Researcher: Which surface of the target does this antibody Fv cover?

Modeller: In the final model, it covers two helical stretches and the adjoining loops of a Streptomyces glycerophosphodiester phosphodiesterase, possibly one domain of the enzyme. All structures are computed, and each mutation's effect is inferred from the predicted interface, not measured.

Researcher: The target sequence is: IPIGILDADRPTDTELVELSQWADQINPQHTVTDQTLVDRIHQLGMDINVWTVDEPGAIRKMTNLGVDGIITDYPQTLTQQE

The starting heavy (VH) and light (VL) chains are: VH: EVQLVESGGGLVQPGGSLRLSCAASGFTIDDAFIHWVRQAPGQGLEWVAYILPVIDLTSYADSVKGRFTISADTSKNTAYLQMNSLRAEDTAVYYCARRRLRKRGKPHGLFIDYWGQGTLVTVSS VL: DIQMTQSPSSLSASVGDRVTITCRASQSIYDRLAWYQQKPGKAPKLLIYSASSLYSGVPSRFSGSRSGTDFTLTISSLQPEDFATYYCQQFGSSGATVTFGQGTKVEIK

The two are predicted to dock like this:
């Protein structure tokens, strides 16, 4: 699965558009992820998987935004829902 | 089948304005980028602008920034290029062209797959 | 900004010749390069995308290749209908701009 490579900064709409032409998913940091970013990525036909989300509150926040996946150091935290 | 039909070209004086239309059929412009590319007589291809209507994203070449505005009316499946403050160097055949918004699991979409036949804009006294 | 240097600006060749046309990018663009053919008075047509992928309906005598930032269009056996101008084209790394090479005119002897 083609994955767009992002640096730590929030991607611009222009960067997302160019990535969307070859990538199936984008993996931004959770700290730069908001509803607008999730919506844009989905409108461009990609999945969003955020990293590195270790805090239960941050996991809930990302889940509520509608991300497609959460990358964590502690996978058992995703299933326990604190 | 995919078709792009440009219209609105003509003769205009320097400083004048002209609006070009690109009527699309065989696809919805909401699923694509619409580009304008121009070609001055005897010269190569020069990219002018694009619009991605689904998120209303536009981009312009430096040579036209501030003078040209690209827009789309998805209900008419048509893109437009409003050209203001025209100069002699804007004289060209103007093509509209499609770049597909890539679908999951398909080859990347970094190419233009369909072009219209062009409309001539002449800027002359 | 990414510069595209296309060479040669023109060439003459005989039917049956192998013809090569080169584009060089000023920095890495990966495989994000397309080739177009334009005949006089006509709109351009797509030949090759992703540096080396043949577009549907394009004759197999056309091929594209990449070595680093150097991209090559090859016509393995030139035909009379291949008289045209050829352009390479890339999208900028910022995603905001589009750049064409200056073109290569192929004349049939």
């Amino acid at each position: 699965i083609p994955i767009g490579i992002l640096d730590a900064d929030r991607p611009t709409d222009t960067e997302l558009v160019e990535l969307s032409q070859w990538a199936d998913q984008i993996n931004p940091q959770h700290t730069v992820t908001d509803q607008t970013l999730v919506d844009r990525i989905h409108q461009l036909g990609m999945d969003i998987n955020v990293w590195t989300v270790d805090e239960p509150g941050a996991i809930r926040k990302m889940t509520n935004l509608g991300v497609d996946g959460i990358i964590t150091d502690y996978p058992q935290t995703l299933t326990q829902q604190e | 089948e995919v078709q792009l039909v440009e219209s609105g070209g003509g003769l205009v004086q320097p400083g004048g304005s002209l609006r070009l239309s690109c009527a699309a059929s065989g696809f919805t412009i909401d699923d694509a980028f619409i580009h304008w590319v121009r070609q001055a007589p005897g010269q190569g291809l020069e990219w002018v602008a694009y619009i991605l209507p689904v998120i209303d994203l536009t981009s312009y070449a430096d040579s036209v920034k501030g003078r040209f505005t690209i827009s789309a009316d998805t209900s008419k499946n048509t893109a437009y290029l409003q050209m203001n403050s025209l100069r002699a160097e804007d004289t060209a055949v103007y093509y509209c062209a499609r770049r597909r918004l890539r679908k999951r699991g398909k080859p990347h979409g970094l190419f233009i797959d369909y072009w219209g036949q062009g409309t001539l804009v002449t800027v002359s006294s | 900004d990414i510069q595209m240097t296309q060479s040669p600006s023109s060439l003459s060749a005989s039917v049956g010749d192998r013809v090569t046309i080169t584009c060089r990018a000023s920095q890495s663009i990966y495989d994000r390069l397309a080739w177009y053919q334009q005949k006089p008075g006509k709109a351009p047509k797509l030949l090759i995308y992703s540096a080396s992928s043949l577009y549907s309906g394009v004759p197999s005598r056309f091929s594209g290749s990449r070595s680093g930032t150097d991209f090559t269009l090859t016509i393995s056996s030139l035909q009379p209908e291949d008289f045209a101008t050829y352009y390479c084209q890339q999208f900028g790394s910022s995603g905001a701009t589009v750049t064409f090479g200056q073109g290569t005119k192929v004349e049939i002897k």

Numbering is sequential along each chain and follows no antibody scheme. In the first trial, how do heavy p.Leu57Lys, heavy p.Leu101Val and light p.Phe91Tyr affect the favourability of binding?

Modeller: It is predicted to go down, so the start remains the current lead. These mutations lie in CDR-H2, CDR-H3 and CDR-L3 respectively, but neither design is placed reliably enough for contacts to explain the result.

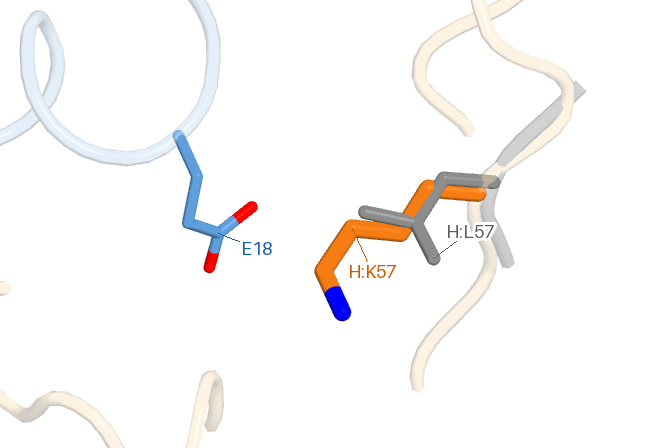
Heavy p.Leu57Lys is shown with the old binder laid onto the new pose, the old side chain gray, the new one orange and target Glu18 blue. These views use one predicted model apiece and draw its polar contacts as dashes; the discussion ignores those that don't recur across predictions.

Researcher: True or false: heavy p.Leu57Phe alone costs some binding.

Modeller: False; it gains predicted binding and becomes the current lead. The Fv now adopts a defined pose, with the ring against target Asp13, Thr14 and Val17. A broad aromatic face probably covers this helical patch better than leucine does.

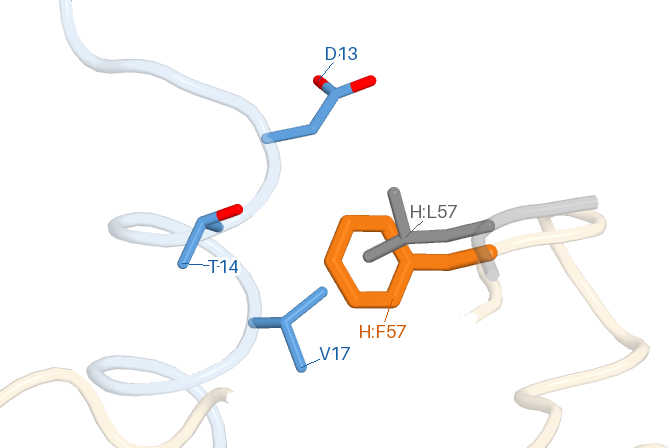
Heavy p.Leu57Phe is shown with target Asp13, Thr14 and Val17.

Researcher: Should I expect heavy p.Ile55Ala with light p.Arg32Trp and p.Ser93Asn to leave binding intact, or change it?

Modeller: Expect a change for the worse. In CDR-H2, heavy Ile55 rests against target Arg40, Gln43 and Leu44, whereas alanine only grazes Arg40. In CDR-L1, tryptophan trades a salt bridge to target Glu18 for packing on Trp22, while light Asn93 loses serine's faint contact with that glutamate. The pose also shifts, so no single cause stands out.

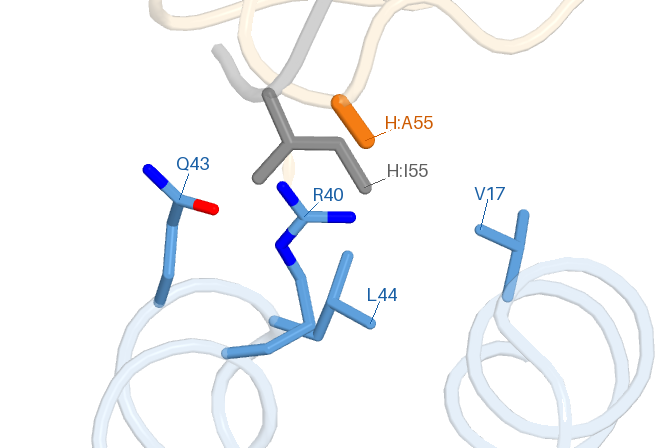
Heavy p.Ile55Ala is shown with target Val17, Arg40, Gln43 and Leu44.

Researcher: Rate heavy p.Val54Thr and p.Arg102Phe with light p.Gly95His: helps, hurts or neutral?

Modeller: Hurts, by prediction. Heavy Arg102, in CDR-H3, lies against target Gln21 and Trp22, hydrogen-bonds to the Ala23 backbone and pairs with Asp24; phenylalanine merely brushes Leu44. Heavy Thr54 packs against target Gln43 and the light His95 backbone bonds to target Glu18, but in a shifted pose these gains apparently cannot cover the losses.

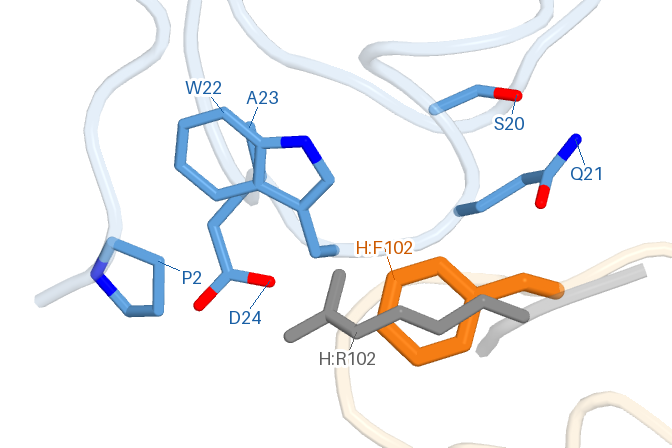
Heavy p.Arg102Phe is shown with target Gln21, Trp22, Ala23 and Asp24.

Researcher: Does heavy p.Leu52Ile weaken or strengthen binding?

Modeller: It strengthens modelled binding and is carried forward. At this CDR-H2 position, leucine skims target Val17 and Leu44, while isoleucine settles onto Val17, perhaps because it branches nearer the backbone. Elsewhere, heavy Arg104 gains packing on target His42 and Gly45, heavy Arg102 exchanges packing on target Gln21 and Trp22 for a bond to the Ser20 backbone, and heavy Phe33 leaves target Val17.

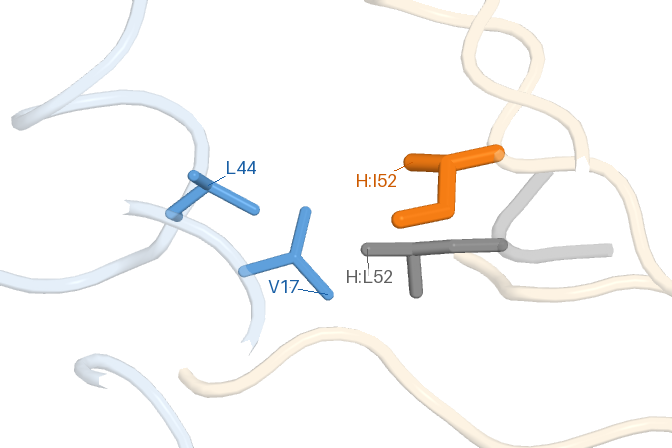
Heavy p.Leu52Ile is shown with target Val17 and Leu44.

Researcher: Does the variant with heavy p.Phe33Tyr, heavy p.His108Pro and light p.Gly95Asp show enhanced affinity over the current lead?

Modeller: Yes, predicted affinity is enhanced, and all three are kept. Heavy Pro108 in CDR-H3 rests on target Gln21, and heavy Tyr33 in CDR-H1 grazes target Val17, Ser20 and Gln21; neither predecessor holds a consistent contact. Light Asp95 gives up glycine's backbone bond to target Glu18 and just reaches Thr14. Light Arg32 gains a salt bridge to target Glu18, and heavy Arg102 gains packing on target Gly45. The credit belongs to the set.

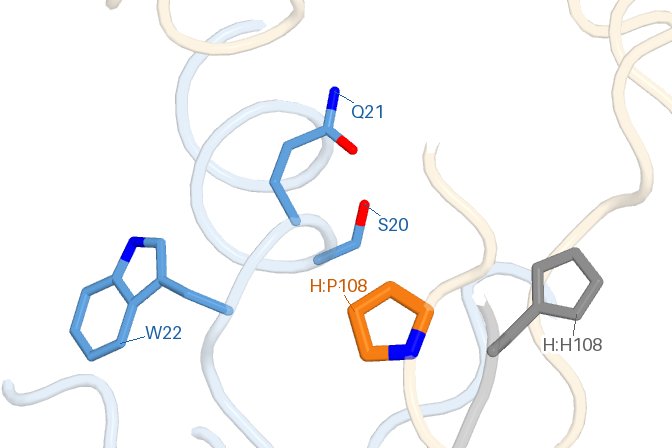
Heavy p.His108Pro is shown with target Ser20, Gln21 and Trp22.

Researcher: How is the favourability of binding affected by the reversion heavy p.Phe57Leu?

Modeller: It goes down in the prediction. Leucine keeps target Val17 but drops Asp13 and Thr14, which supports the case for a broad ring. Heavy Leu110 also loses its packing on target Gln21, and light Arg32 its hold on target Glu18 and Trp22.

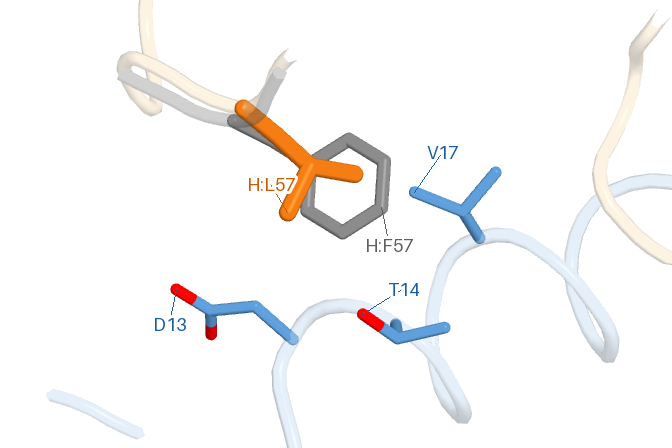
Heavy p.Phe57Leu is shown with target Asp13, Thr14 and Val17.

Researcher: True or false: heavy p.Ile52Leu and p.Phe57Leu with light p.Arg32Tyr cost some binding.

Modeller: True, much predicted binding is lost. Heavy Leu52 loosens on target Val17, heavy Leu57 misses target Thr14, and the uncharged light Tyr32 cannot form a salt bridge with target Glu18. These losses along one helix plausibly add up.

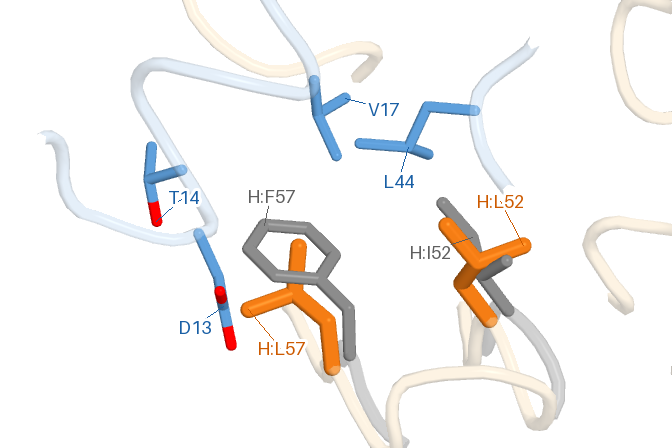
Heavy p.Phe57Leu and p.Ile52Leu are shown with target Asp13, Thr14, Val17 and Leu44.

Researcher: Should I expect heavy p.Arg102Phe on its own to leave binding intact?

Modeller: Expect a large change for the worse. In the current lead, arginine bonds to the backbone of target Ser20 and Ala23, pairs with Asp24 and lies against Gly45. Phenylalanine's side chain has neither charge nor hydrogen-bond donors, which may be why the Fv no longer docks reliably.

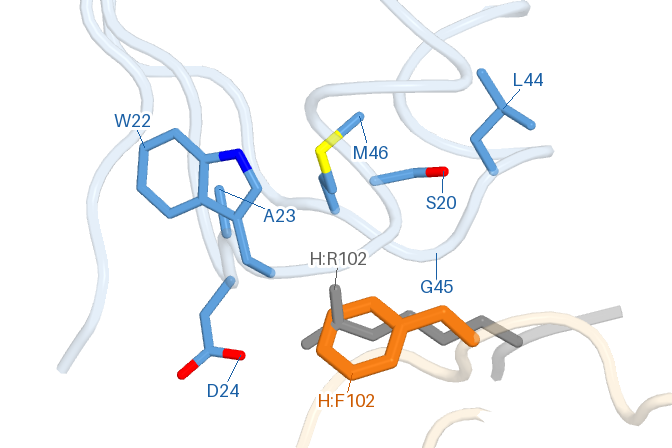
Heavy p.Arg102Phe is shown with target Ser20, Ala23, Asp24 and Gly45.

Researcher: How would you rate heavy p.Tyr33Val, p.Tyr50Phe and p.Arg99Ser together?

Modeller: They hurt computed binding badly. In CDR-H3, heavy Ser99 loses arginine's hydrogen bond to target Gln21, and heavy Val33 loses tyrosine's glancing contacts. Heavy Phe50 in CDR-H2 still grazes target Val17. Shortening two side chains near Gln21 may be responsible, but neither is tested alone.

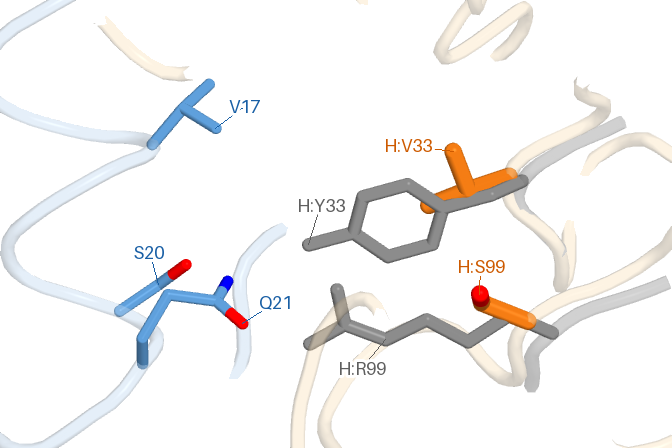
Heavy p.Tyr33Val and p.Arg99Ser are shown with target Val17, Ser20 and Gln21.

Researcher: Do heavy p.Tyr50Leu and p.Pro108Gln with light p.Arg32Ser weaken or strengthen binding?

Modeller: They are predicted to weaken it. All three positions disengage: heavy 50 from target Val17, heavy 108 from target Gln21, and light 32 from target Glu18 and Trp22. Serine lacks arginine's reach and charge, though its share of the loss is unknown.

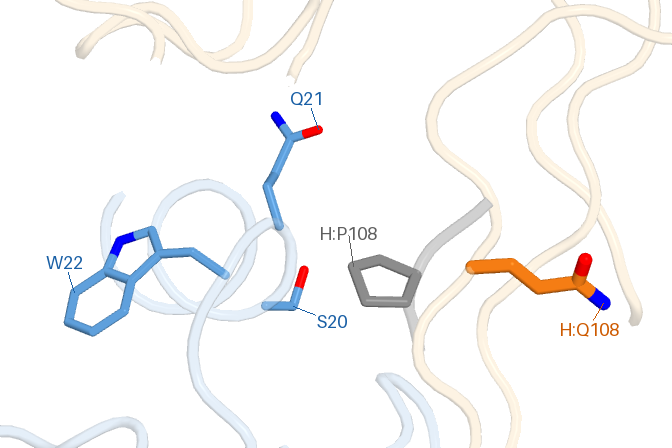
Heavy p.Pro108Gln is shown with target Ser20, Gln21 and Trp22.

Researcher: Does heavy p.Arg102Gln enhance affinity over the current lead?

Modeller: No, modelled affinity is diminished. Glutamine keeps the bond to the target Ser20 backbone but loses Ala23, Asp24 and Gly45. Retaining a donor may explain why it fares less badly than phenylalanine in the same lead.

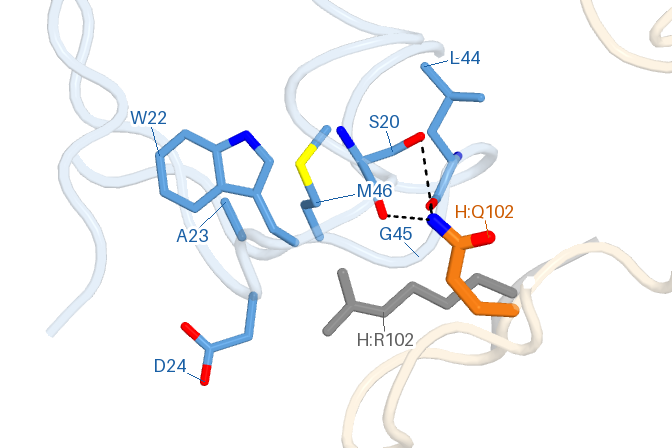
Heavy p.Arg102Gln is shown with target Ser20, Ala23, Asp24 and Gly45.

Researcher: What does light p.Ala96Arg do to the favourability of binding?

Modeller: Computed favourability goes down. Alanine in CDR-L3 only skims target Thr14 and Val17, while arginine packs against Thr14 and Glu18 and forms a salt bridge with the latter. However, light Arg32 loses its own bridge to that glutamate, suggesting that the two arginines compete for one carboxylate.

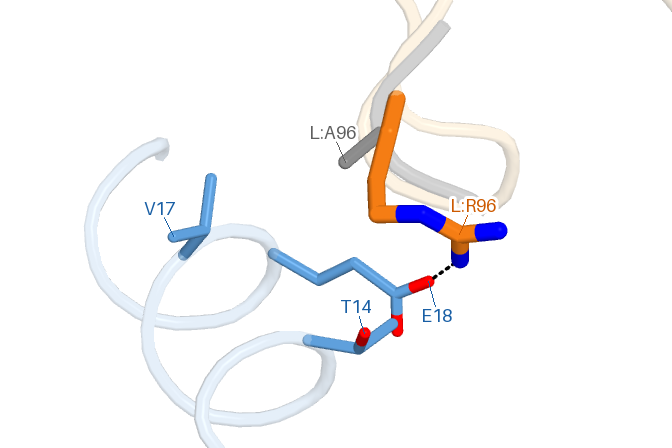
Light p.Ala96Arg is shown with target Thr14, Val17 and Glu18.

Researcher: True or false: heavy p.Lys103Leu, p.Lys106Gly and p.Leu110Asn cost some binding.

Modeller: True, predicted binding is lost. Of these CDR-H3 positions, 103 still brushes target Gly45 and 106 stays disengaged, while polar Asn110 hardly meets target Gln21, where leucine packs. That lost packing may matter, although glycine could also loosen the loop.

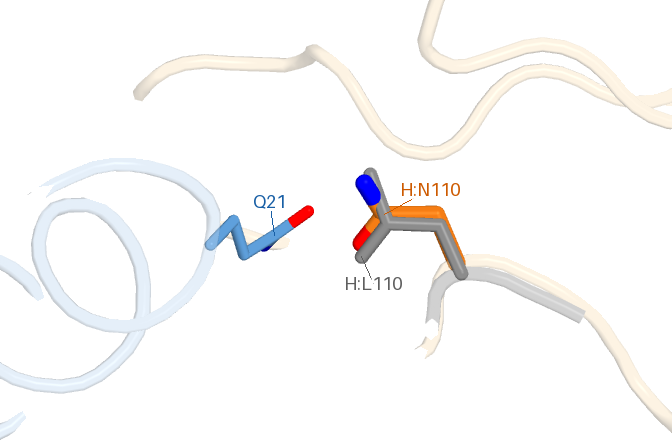
Heavy p.Leu110Asn is shown with target Gln21.

Researcher: Should I expect heavy p.Tyr50Gly to leave binding intact, or change it?

Modeller: The prediction is a change for the worse. Only a marginal contact with target Val17 disappears, which hardly explains it. The ring might support neighbouring binder loops.

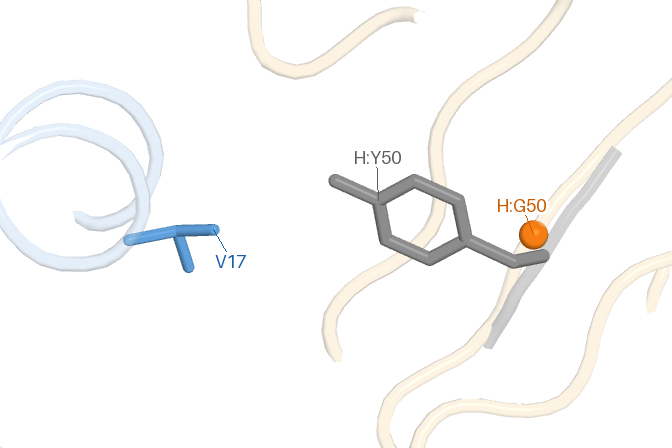
Heavy p.Tyr50Gly is shown with target Val17.

Researcher: Rate heavy p.Tyr33Asn, p.Ile55Val and p.Lys103Arg: helps, hurts or neutral?

Modeller: Hurts, with a large predicted loss. Heavy Val55 keeps isoleucine's three packing partners, and heavy Arg103 still brushes target Gly45. Heavy Asn33 loses tyrosine's faint contacts, and heavy Arg99 loses its bond to target Gln21. The tyrosine may help position that arginine, but this trial cannot isolate its role.

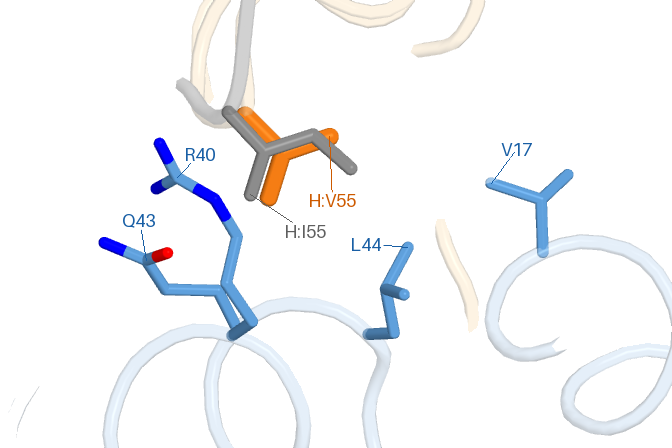
Heavy p.Ile55Val is shown with target Val17, Arg40, Gln43 and Leu44.

Researcher: Does heavy p.Phe57Val with light p.Ser93Lys and p.Ser94Asp weaken or strengthen binding?

Modeller: It weakens modelled binding. Of the ring's three partners, heavy Val57 keeps only target Asp13. In CDR-L3, light Lys93 grazes target Glu18 as serine does, but light Asp94 brings a negative charge beside it, probably causing repulsion. The light Arg32 salt bridge disappears too.

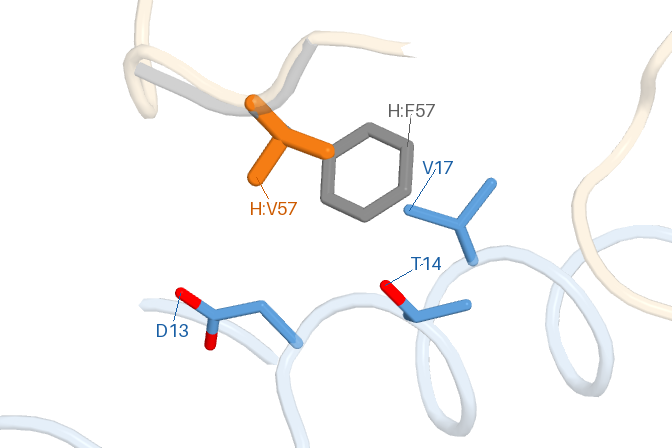
Heavy p.Phe57Val is shown with target Asp13, Thr14 and Val17.

Researcher: Does light p.Ser94Val show enhanced affinity over the current lead?

Modeller: No, predicted affinity is comparable, and the mutation is not kept. Serine and valine both just reach target Thr14 and Glu18, so this position seems to tolerate either small, neutral residue.

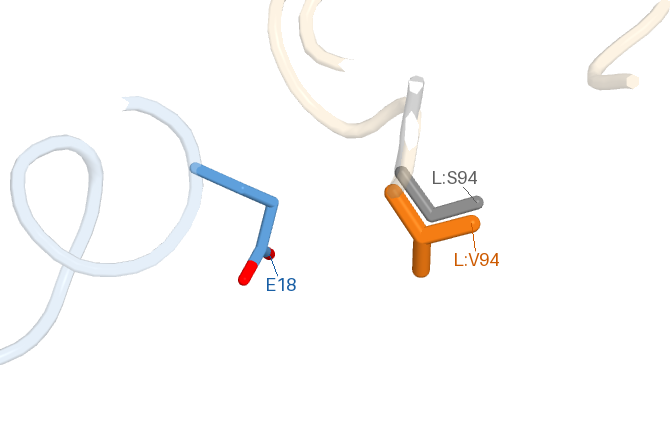
Light p.Ser94Val is shown with target Glu18.

Researcher: Which design is best overall?

Modeller: The one carrying heavy p.Phe33Tyr, p.Leu52Ile, p.Leu57Phe and p.His108Pro with light p.Gly95Asp. Its predicted binding is far better than the start's, though confidence in the interface is only moderate.

Its sequence is: VH: EVQLVESGGGLVQPGGSLRLSCAASGFTIDDAYIHWVRQAPGQGLEWVAYIIPVIDFTSYADSVKGRFTISADTSKNTAYLQMNSLRAEDTAVYYCARRRLRKRGKPPGLFIDYWGQGTLVTVSS VL: DIQMTQSPSSLSASVGDRVTITCRASQSIYDRLAWYQQKPGKAPKLLIYSASSLYSGVPSRFSGSRSGTDFTLTISSLQPEDFATYYCQQFGSSDATVTFGQGTKVEIK

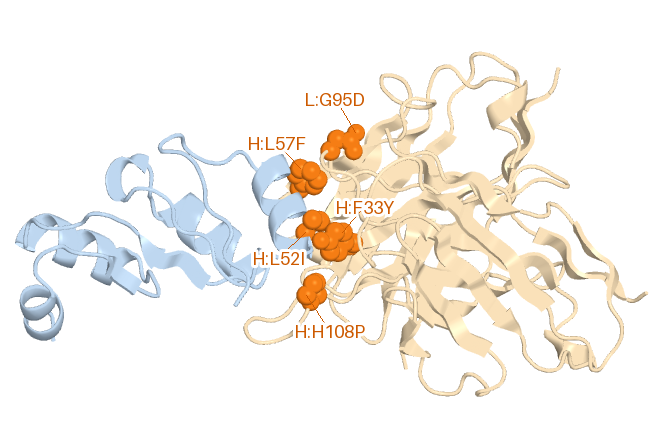
The final complex is shown with the target pale blue, the binder pale orange and side chains that differ from the start as orange spheres.

Researcher: What does this target want from a binder?

Modeller: The predictions favour hydrophobic packing from heavy CDR-H2: an aromatic ring at 57 over target Asp13, Thr14 and Val17, isoleucine at 52 on target Val17, and a branched aliphatic residue at 55 against target Arg40, Gln43 and Leu44.

They also favour arginines facing the target's acidic and polar groups: heavy Arg102 at target Asp24 and the nearby backbone, light Arg32 at target Glu18, and heavy Arg99 at target Gln21, where heavy Pro108 and Leu110 pack. Heavy Arg104 pairs with target Asp47 and Asp68, although no trial changes it. Among these positions, single mutations support heavy 52, 57 and 102; the rest are less certain.

The predictions disfavour shrinking the aromatics at heavy 50 and 57, replacing heavy Arg102 with a neutral residue, and adding a competing arginine beside target Glu18. Combined mutations also suggest avoiding a small residue at heavy 33 or an acidic one at light 94.